User: The target is a DUF2470 domain-containing protein from the Terrabacteria group: MTDPLDDDARRAILRHMNGDHGTDNLVIVRANGAATAVAATMTEIDAIAGVWIAQLDDGAEEQVIVPWSTPLTDRRSARVQIVEVHAAAQARLTEPS

The starting design is a 67-residue minibinder: SESERAYRALEADMEAFAREAEARGVRLSDVSISELANFLISLQKKYPGLDVRKAFRRTFERLLAAQ

Predicted starting complex, target first:
Amino acid sequence: MTDPLDDDARRAILRHMNGDHGTDNLVIVRANGAATAVAATMTEIDAIAGVWIAQLDDGAEEQVIVPWSTPLTDRRSARVQIVEVHAAAQARLTEPS
Amino acid sequence: SESERAYRALEADMEAFAREAEARGVRLSDVSISELANFLISLQKKYPGLDVRKAFRRTFERLLAAQ
């Protein structure tokens, strides 16, 4: 089994997610339990899951943990699985019913 | 088989997406998370009977490695 992520890869992923496109984080947390979130930051990533902190509309914070569908093996797999999480989140938020 | 043909078409769509980005001077690694997510959603709609998420993981990891 290859080493999942080193610290440089972890920091690069977090910087990318928290950069200019903060709405990606918001979509993810809203679909994963923090429906009233008005902002979100990705705070941790490892081979098992991504972790976000959501800021709710009442001023509270909520931790949101989203497990990956398969364990991460490197930075490329992290990018692909973050896309999968985003797509699932977007689909859930726009799902009729 | 029809399933094999469908998976080849799915892979071809993903390869075409990567070629279109490259033709516009955009590395696949620089395409935004939301744009890739929208593409994945469109693939799931186009190929509802396939395991699109698994195919996406395999193919896009390969395409990213080739950049």
């Amino acid at each position: 089994m290859t080493d999942p992520l080193d610290d440089d890869a972890r920091r690069a992923i977090l910087r990318h997610m928290n950069g200019d496109h903060g709405t990606d984080n918001l979509v993810i947390v809203r679909a994963n339990g923090a429906a009233t979130a008005v902002a979100a930051t990705m705070t941790e990533i490892d081979a098992i899951a991504g972790v976000w902190i959501a800021q709710l509309d009442d001023g509270a914070e909520e931790q949101v943990i989203v497990p990956w569908s398969t364990p991460l093996t490197d930075r490329r797999s992290a990018r692909v699985q973050i896309v999968e999480v985003h797509a699932a989140a977007q689909a859930r938020l726009t799902e009729p019913s | 088989s029809e399933s094999e043909r469908a998976y080849r078409a799915l892979e071809a769509d993903m390869e075409a997406f990567a070629r279109e980005a490259e033709a516009r001077g955009v590395r696949l690694s620089d395409v935004s998370i939301s744009e890739l997510a929208n593409f994945l959603i469109s693939l799931q709609k186009k190929y509802p009977g396939l395991d699109v998420r698994k195919a996406f993981r395999r193919t896009f990891e390969r395409l990213l490695a080739a950049q």

Where do they meet?

Reply: Mainly along the target's helix from Arg76 to Gln90, where nonpolar Val80, Val83 and Ala87 lie among charged and polar residues such as Arg79, Glu84 and His86. The binder's second and third helices rest against this stretch, and one of its loops hydrogen-bonds through its backbone to the target's Arg79. However plausible, the structures and binding effects described here are computed predictions, not measurements.

User: In what direction, if any, would phenylalanine in place of the binder's Ile41 move binding?

Reply: Downward, by prediction. Ile41, on the second helix, touches the target's Ala87 and Gln90. With phenylalanine, the binder has no reliable placement, perhaps because a rigid ring fits poorly there. The starting design remains the baseline, meaning the best design so far.

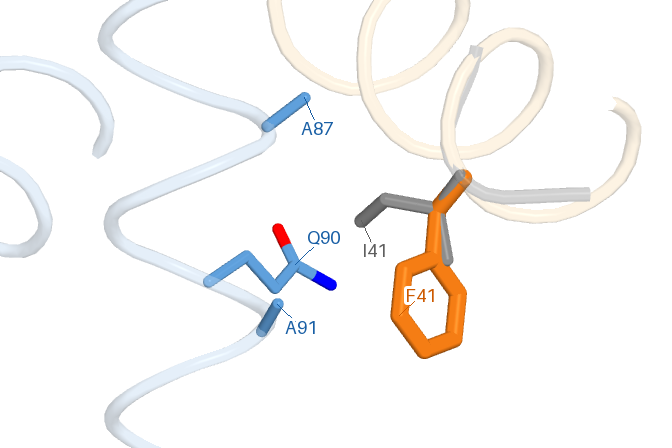
Phenylalanine (orange) in place of Ile41 (gray), with the target's Ala87, Gln90 and Ala91 in blue. Dashes in these pictures mark polar contacts in a single prediction; a bond that most other predictions lack is treated as absent in the text.

User: What is the expected outcome of isoleucine in place of Leu36, relative to the baseline?

Reply: Likely impaired, so the swap is dropped. Leu36, on the binder's second helix, meets the target's Val83, while the variant's position is uncertain. Isoleucine is the same size but branches closer to the backbone, which may crowd this spot.

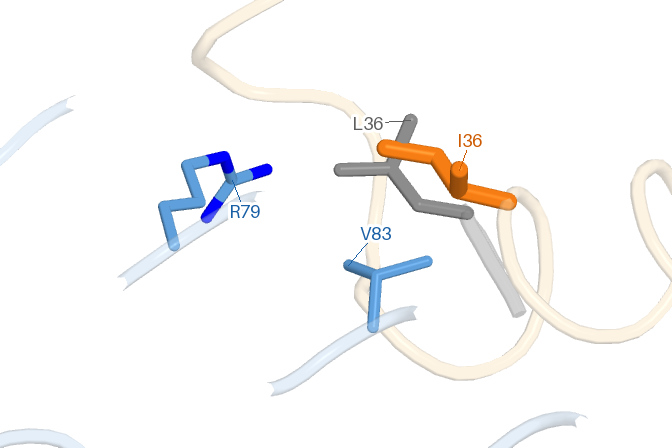
Isoleucine in place of Leu36, near the target's Arg79 and Val83.

User: Would alanine in place of Leu36 be a gain or a loss?

Reply: A large predicted gain. Alanine still touches the target's Val83, and on the binder's third helix Phe60 now reaches the target's Val80 and Leu64 its Arg79. A smaller side chain plausibly lets the helices settle more snugly against the target. Ala36 joins the baseline.

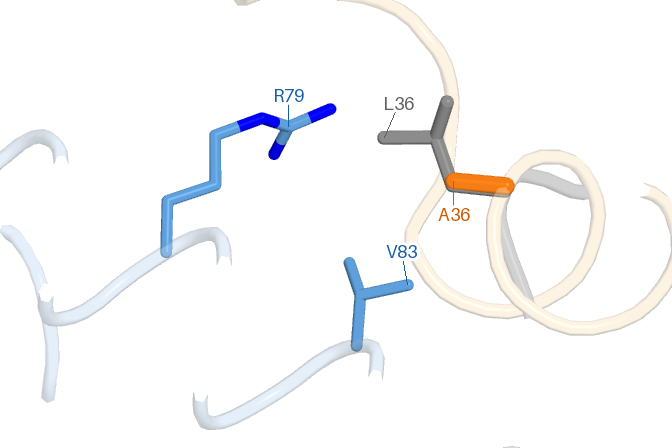
Alanine in place of Leu36, near the target's Arg79 and Val83.

User: Does tyrosine in place of Leu64 leave binding intact?

Reply: No, it is predicted to impair binding. Leucine lies against the target's Arg76 and Arg79. Tyrosine keeps both and adds Val80, but the binder's Phe60 loses its own contact with that valine. The larger ring may simply displace a useful neighbor, and Leu64 stays.

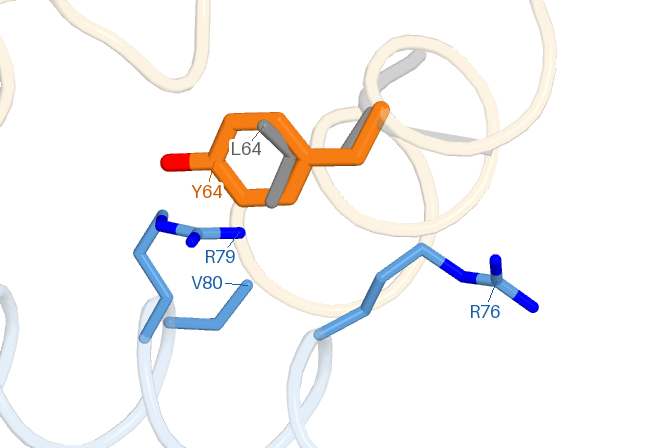
Tyrosine in place of Leu64, with the target's Arg76, Arg79 and Val80.

User: Does arginine in place of Ala37 hurt binding?

Reply: Yes, severely in the predictions, so alanine stays. This second-helix residue nestles against the target's His86 and Ala87. With arginine, no dependable arrangement emerges, suggesting too little room for a long, charged side chain.

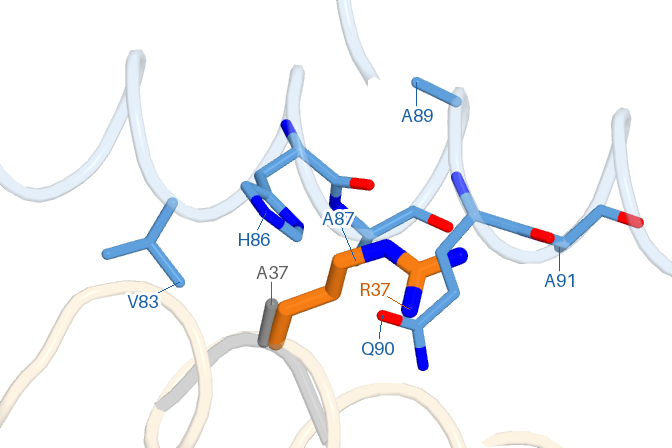
Arginine in place of Ala37, laid onto the earlier design's pose beside the target's His86, Ala87 and Gln90.

User: Which way, if any, would histidine in place of Phe60 move binding?

Reply: Sharply downward, as modelled. Phe60 contacts the target's Val80, whereas the histidine variant cannot be placed with confidence. A polar ring is probably a poor partner for valine, which offers no side-chain hydrogen bond in exchange for lost water. The baseline stands.

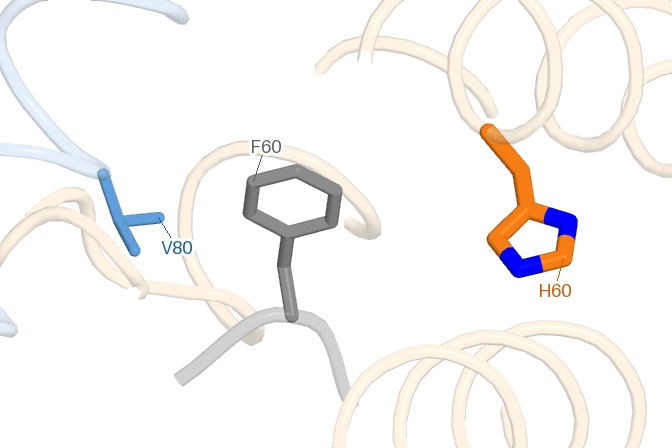
Histidine in place of Phe60, laid onto the earlier design's pose beside the target's Val80.

User: What outcome is expected from histidine in place of Ile33?

Reply: Likely much impaired, and the swap is discarded. In the baseline, Ile33 on the second helix sits among the target's Met17, Asp24, Ile82, Val83 and His86. Histidine leaves the binding arrangement unresolved. Its flat, polar ring may suit this largely nonpolar pocket less well than a branched hydrocarbon does.

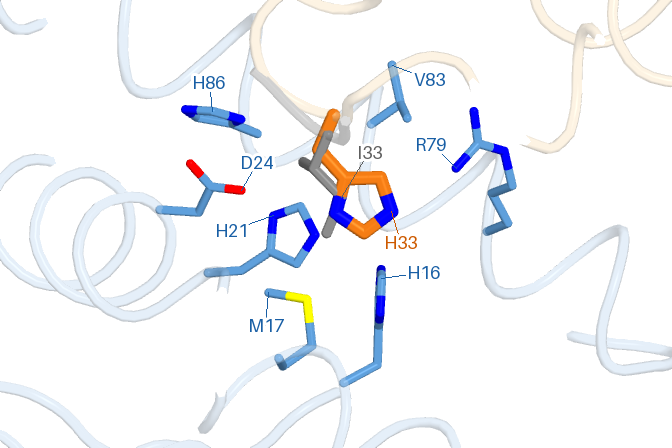
Histidine in place of Ile33, with the target's Met17, Asp24, Val83 and His86.

User: Would phenylalanine in place of Ala65 be a gain or a loss?

Reply: A large computed loss. Either residue at this third-helix position touches the target's Arg76, but with phenylalanine the backbone hydrogen bond from the binder's Ser29 to the target's Arg79 disappears. The added bulk may shift the binder enough to disturb its loop. Ala65 stays.

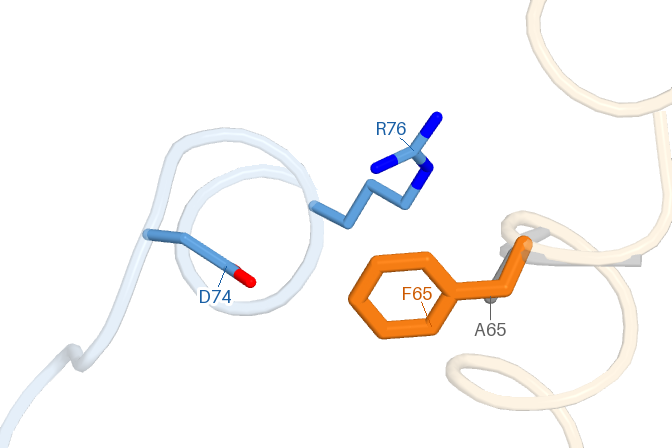
Phenylalanine in place of Ala65, near the target's Asp74 and Arg76.

User: Does glycine in place of Ala37 leave binding intact?

Reply: No, predicted binding falls steeply. Glycine removes the methyl group facing the target's His86 and Ala87, and the variant has no trustworthy placement. It may also loosen the helix. Together with the arginine trial, this suggests that alanine is close to the size this spot accepts, and it is retained.

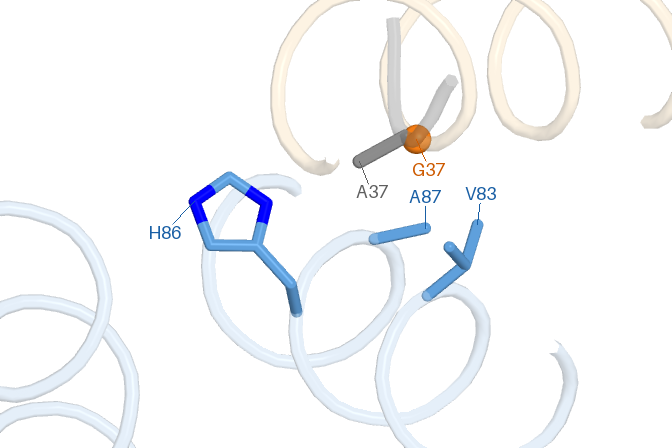
Glycine in place of Ala37, with the target's Val83, His86 and Ala87.

User: Does lysine in place of Glu61 hurt binding?

Reply: Yes, it is predicted to hurt badly, so glutamate stays. Glu61, on the third helix, touches the target's Ser77 and Val80 and lies near its like-charged Asp74. Reversing the charge might seem helpful, yet the variant finds no convincing position. Repulsion from the target's nearby Arg76 is possible, but the contacts do not settle the cause.

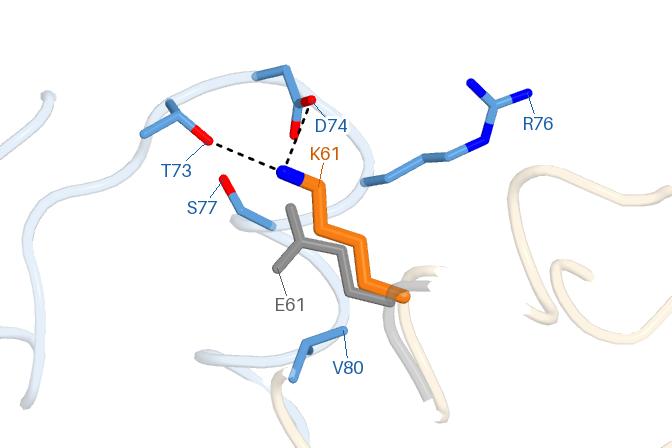
Lysine in place of Glu61, with the target's Asp74, Arg76, Ser77 and Val80.

User: In what direction, if any, would alanine in place of Leu40 move binding?

Reply: Far downward, by prediction. Leu40 reaches from the second helix to the target's Glu84 and Ala87, and with alanine the complex becomes uncertain. Trimming helps at position 36, but here it probably leaves a gap. The baseline keeps leucine.

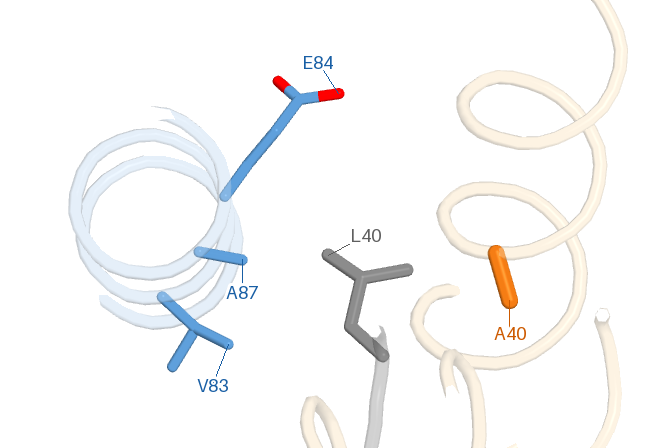
Alanine in place of Leu40, laid onto the earlier design's pose beside the target's Val83, Glu84 and Ala87.

User: How is methionine in place of Ile33 expected to compare with the baseline?

Reply: Binding is likely impaired. Methionine keeps the target's Met17, Asp24, Ile82 and His86 within reach but loses Val83. Elsewhere, the binder's Arg57 picks up the target's Gln81 and gives up a hydrogen bond to Ser69. Isoleucine's branched shape may matter as well as its nonpolar character, and it stays.

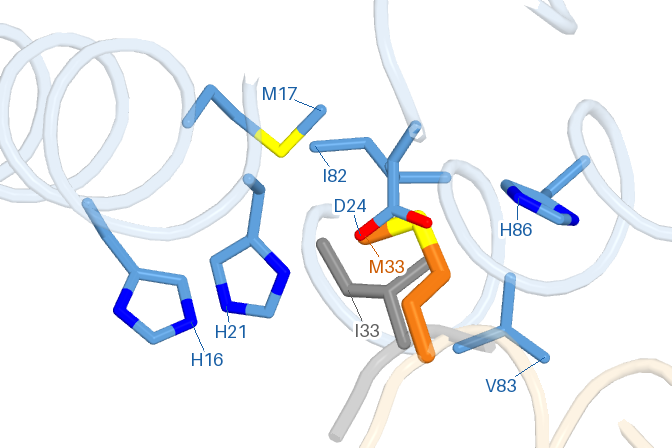
Methionine in place of Ile33, with the target's Met17, Asp24, Ile82, Val83 and His86.

User: Would lysine in place of Arg53 be a gain or a loss?

Reply: A predicted gain, and Lys53 enters the baseline. Both side chains extend from the third helix to touch the target's Glu84, keeping a positive charge near that acid. The binder's Arg57 gains contact with the target's Thr70, while Ile33 loses the target's Asp24. These small shifts do not clearly explain the improvement.

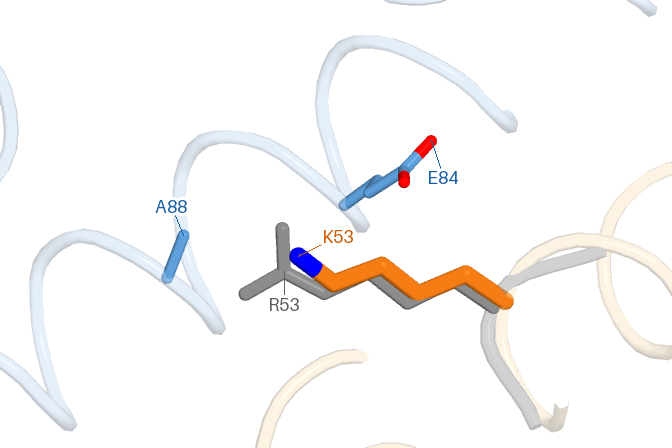
Lysine in place of Arg53, near the target's Glu84 and Ala88.

User: With Lys53 present, does leucine in place of Ala36 leave binding intact?

Reply: No, it greatly impairs modelled binding. Either residue touches the target's Val83, but with leucine the binder's Arg57 loses the target's Thr70, and Ile33 regains Asp24 on the target. This reversal supports the idea that position 36 benefits from being small. Alanine is kept.

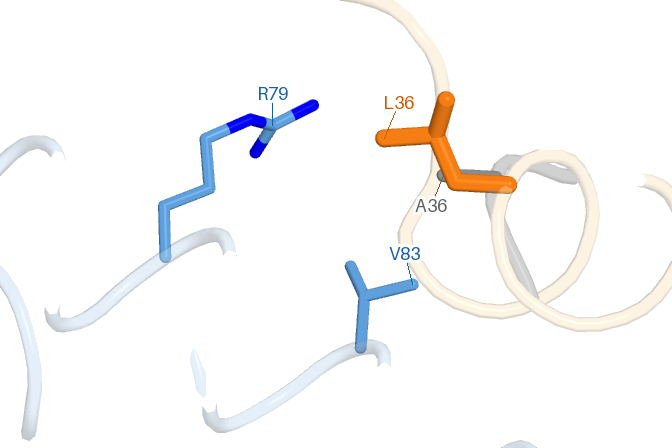
Leucine in place of Ala36, near the target's Arg79 and Val83.

User: Does valine in place of Arg57 hurt binding?

Reply: Yes, the predicted damage is large. From the third helix, arginine forms a salt bridge with the target's Glu84, hydrogen-bonds to Ser69 and lies against Thr70 and Val80. Short, uncharged valine retains only Val80. The binder's Lys53 now forms a salt bridge with Glu84, and Ile33 recovers the target's Asp24, but apparently neither compensates. Arg57 stays.

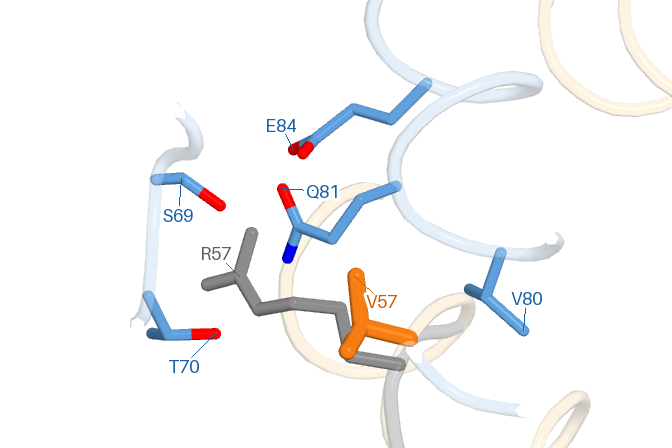
Valine in place of Arg57, with the target's Ser69, Thr70, Val80, Gln81 and Glu84.

User: Which way, if any, would methionine in place of Phe60 move binding?

Reply: Upward, by prediction, so Met60 is carried forward. Phenylalanine rests against the target's Val80, which methionine only grazes. The binder's Ile33 regains the target's Asp24, and Arg57 adds the target's Gln81 while losing its hydrogen bond to Ser69. A flexible, nonpolar side chain may let its neighbors settle without histidine's polarity, though the direct contact does not explain the gain.

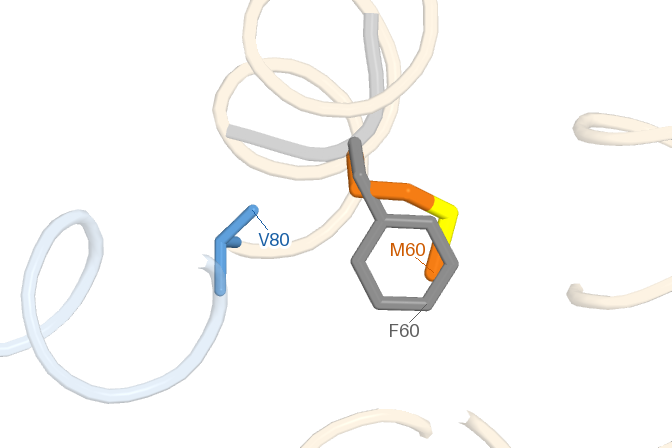
Methionine in place of Phe60, beside the target's Val80.

User: Which design comes out best overall?

Reply: The one with alanine in place of Leu36, lysine in place of Arg53 and methionine in place of Phe60. It is predicted to bind far better than the start, with a confidently modelled interface.

Its sequence is: SESERAYRALEADMEAFAREAEARGVRLSDVSISEAANFLISLQKKYPGLDVKKAFRRTMERLLAAQ

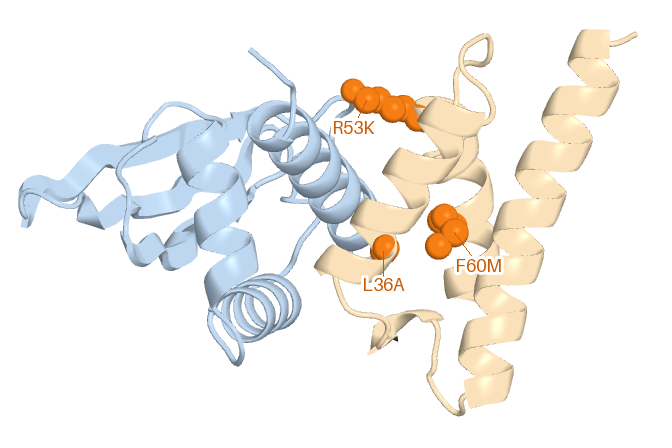
The whole final complex, with the target in pale blue, the binder in pale orange and the side chains that differ from the start as orange spheres.

User: What does this target want from a binder?

Reply: The predictions favor a closely fitted nonpolar face against the target's Val80, Val83 and Ala87. On the binder's second helix, that means branched Ile33 in the pocket by the target's Met17 and His86, small alanines at 36 and 37, and larger aliphatic residues at 40 and 41. On the third helix, they favor Arg57 reaching the target's Glu84, lysine at 53, flexible nonpolar methionine at 60, glutamate at 61, leucine at 64 and alanine at 65.

In the final model, the binder's Phe56 also covers the target's Val80 and Val83, Asn38 hydrogen-bonds to the target's Gln90, and the backbones of Leu28 and Val31 hold the target's Arg79, although no trial tests these positions.

The predictions argue against extra bulk at 36, 37, 41, 64 and 65, glycine at 37, shortening 40 or 57, histidine at 33 or 60, methionine at 33, and reversing the charge at 61.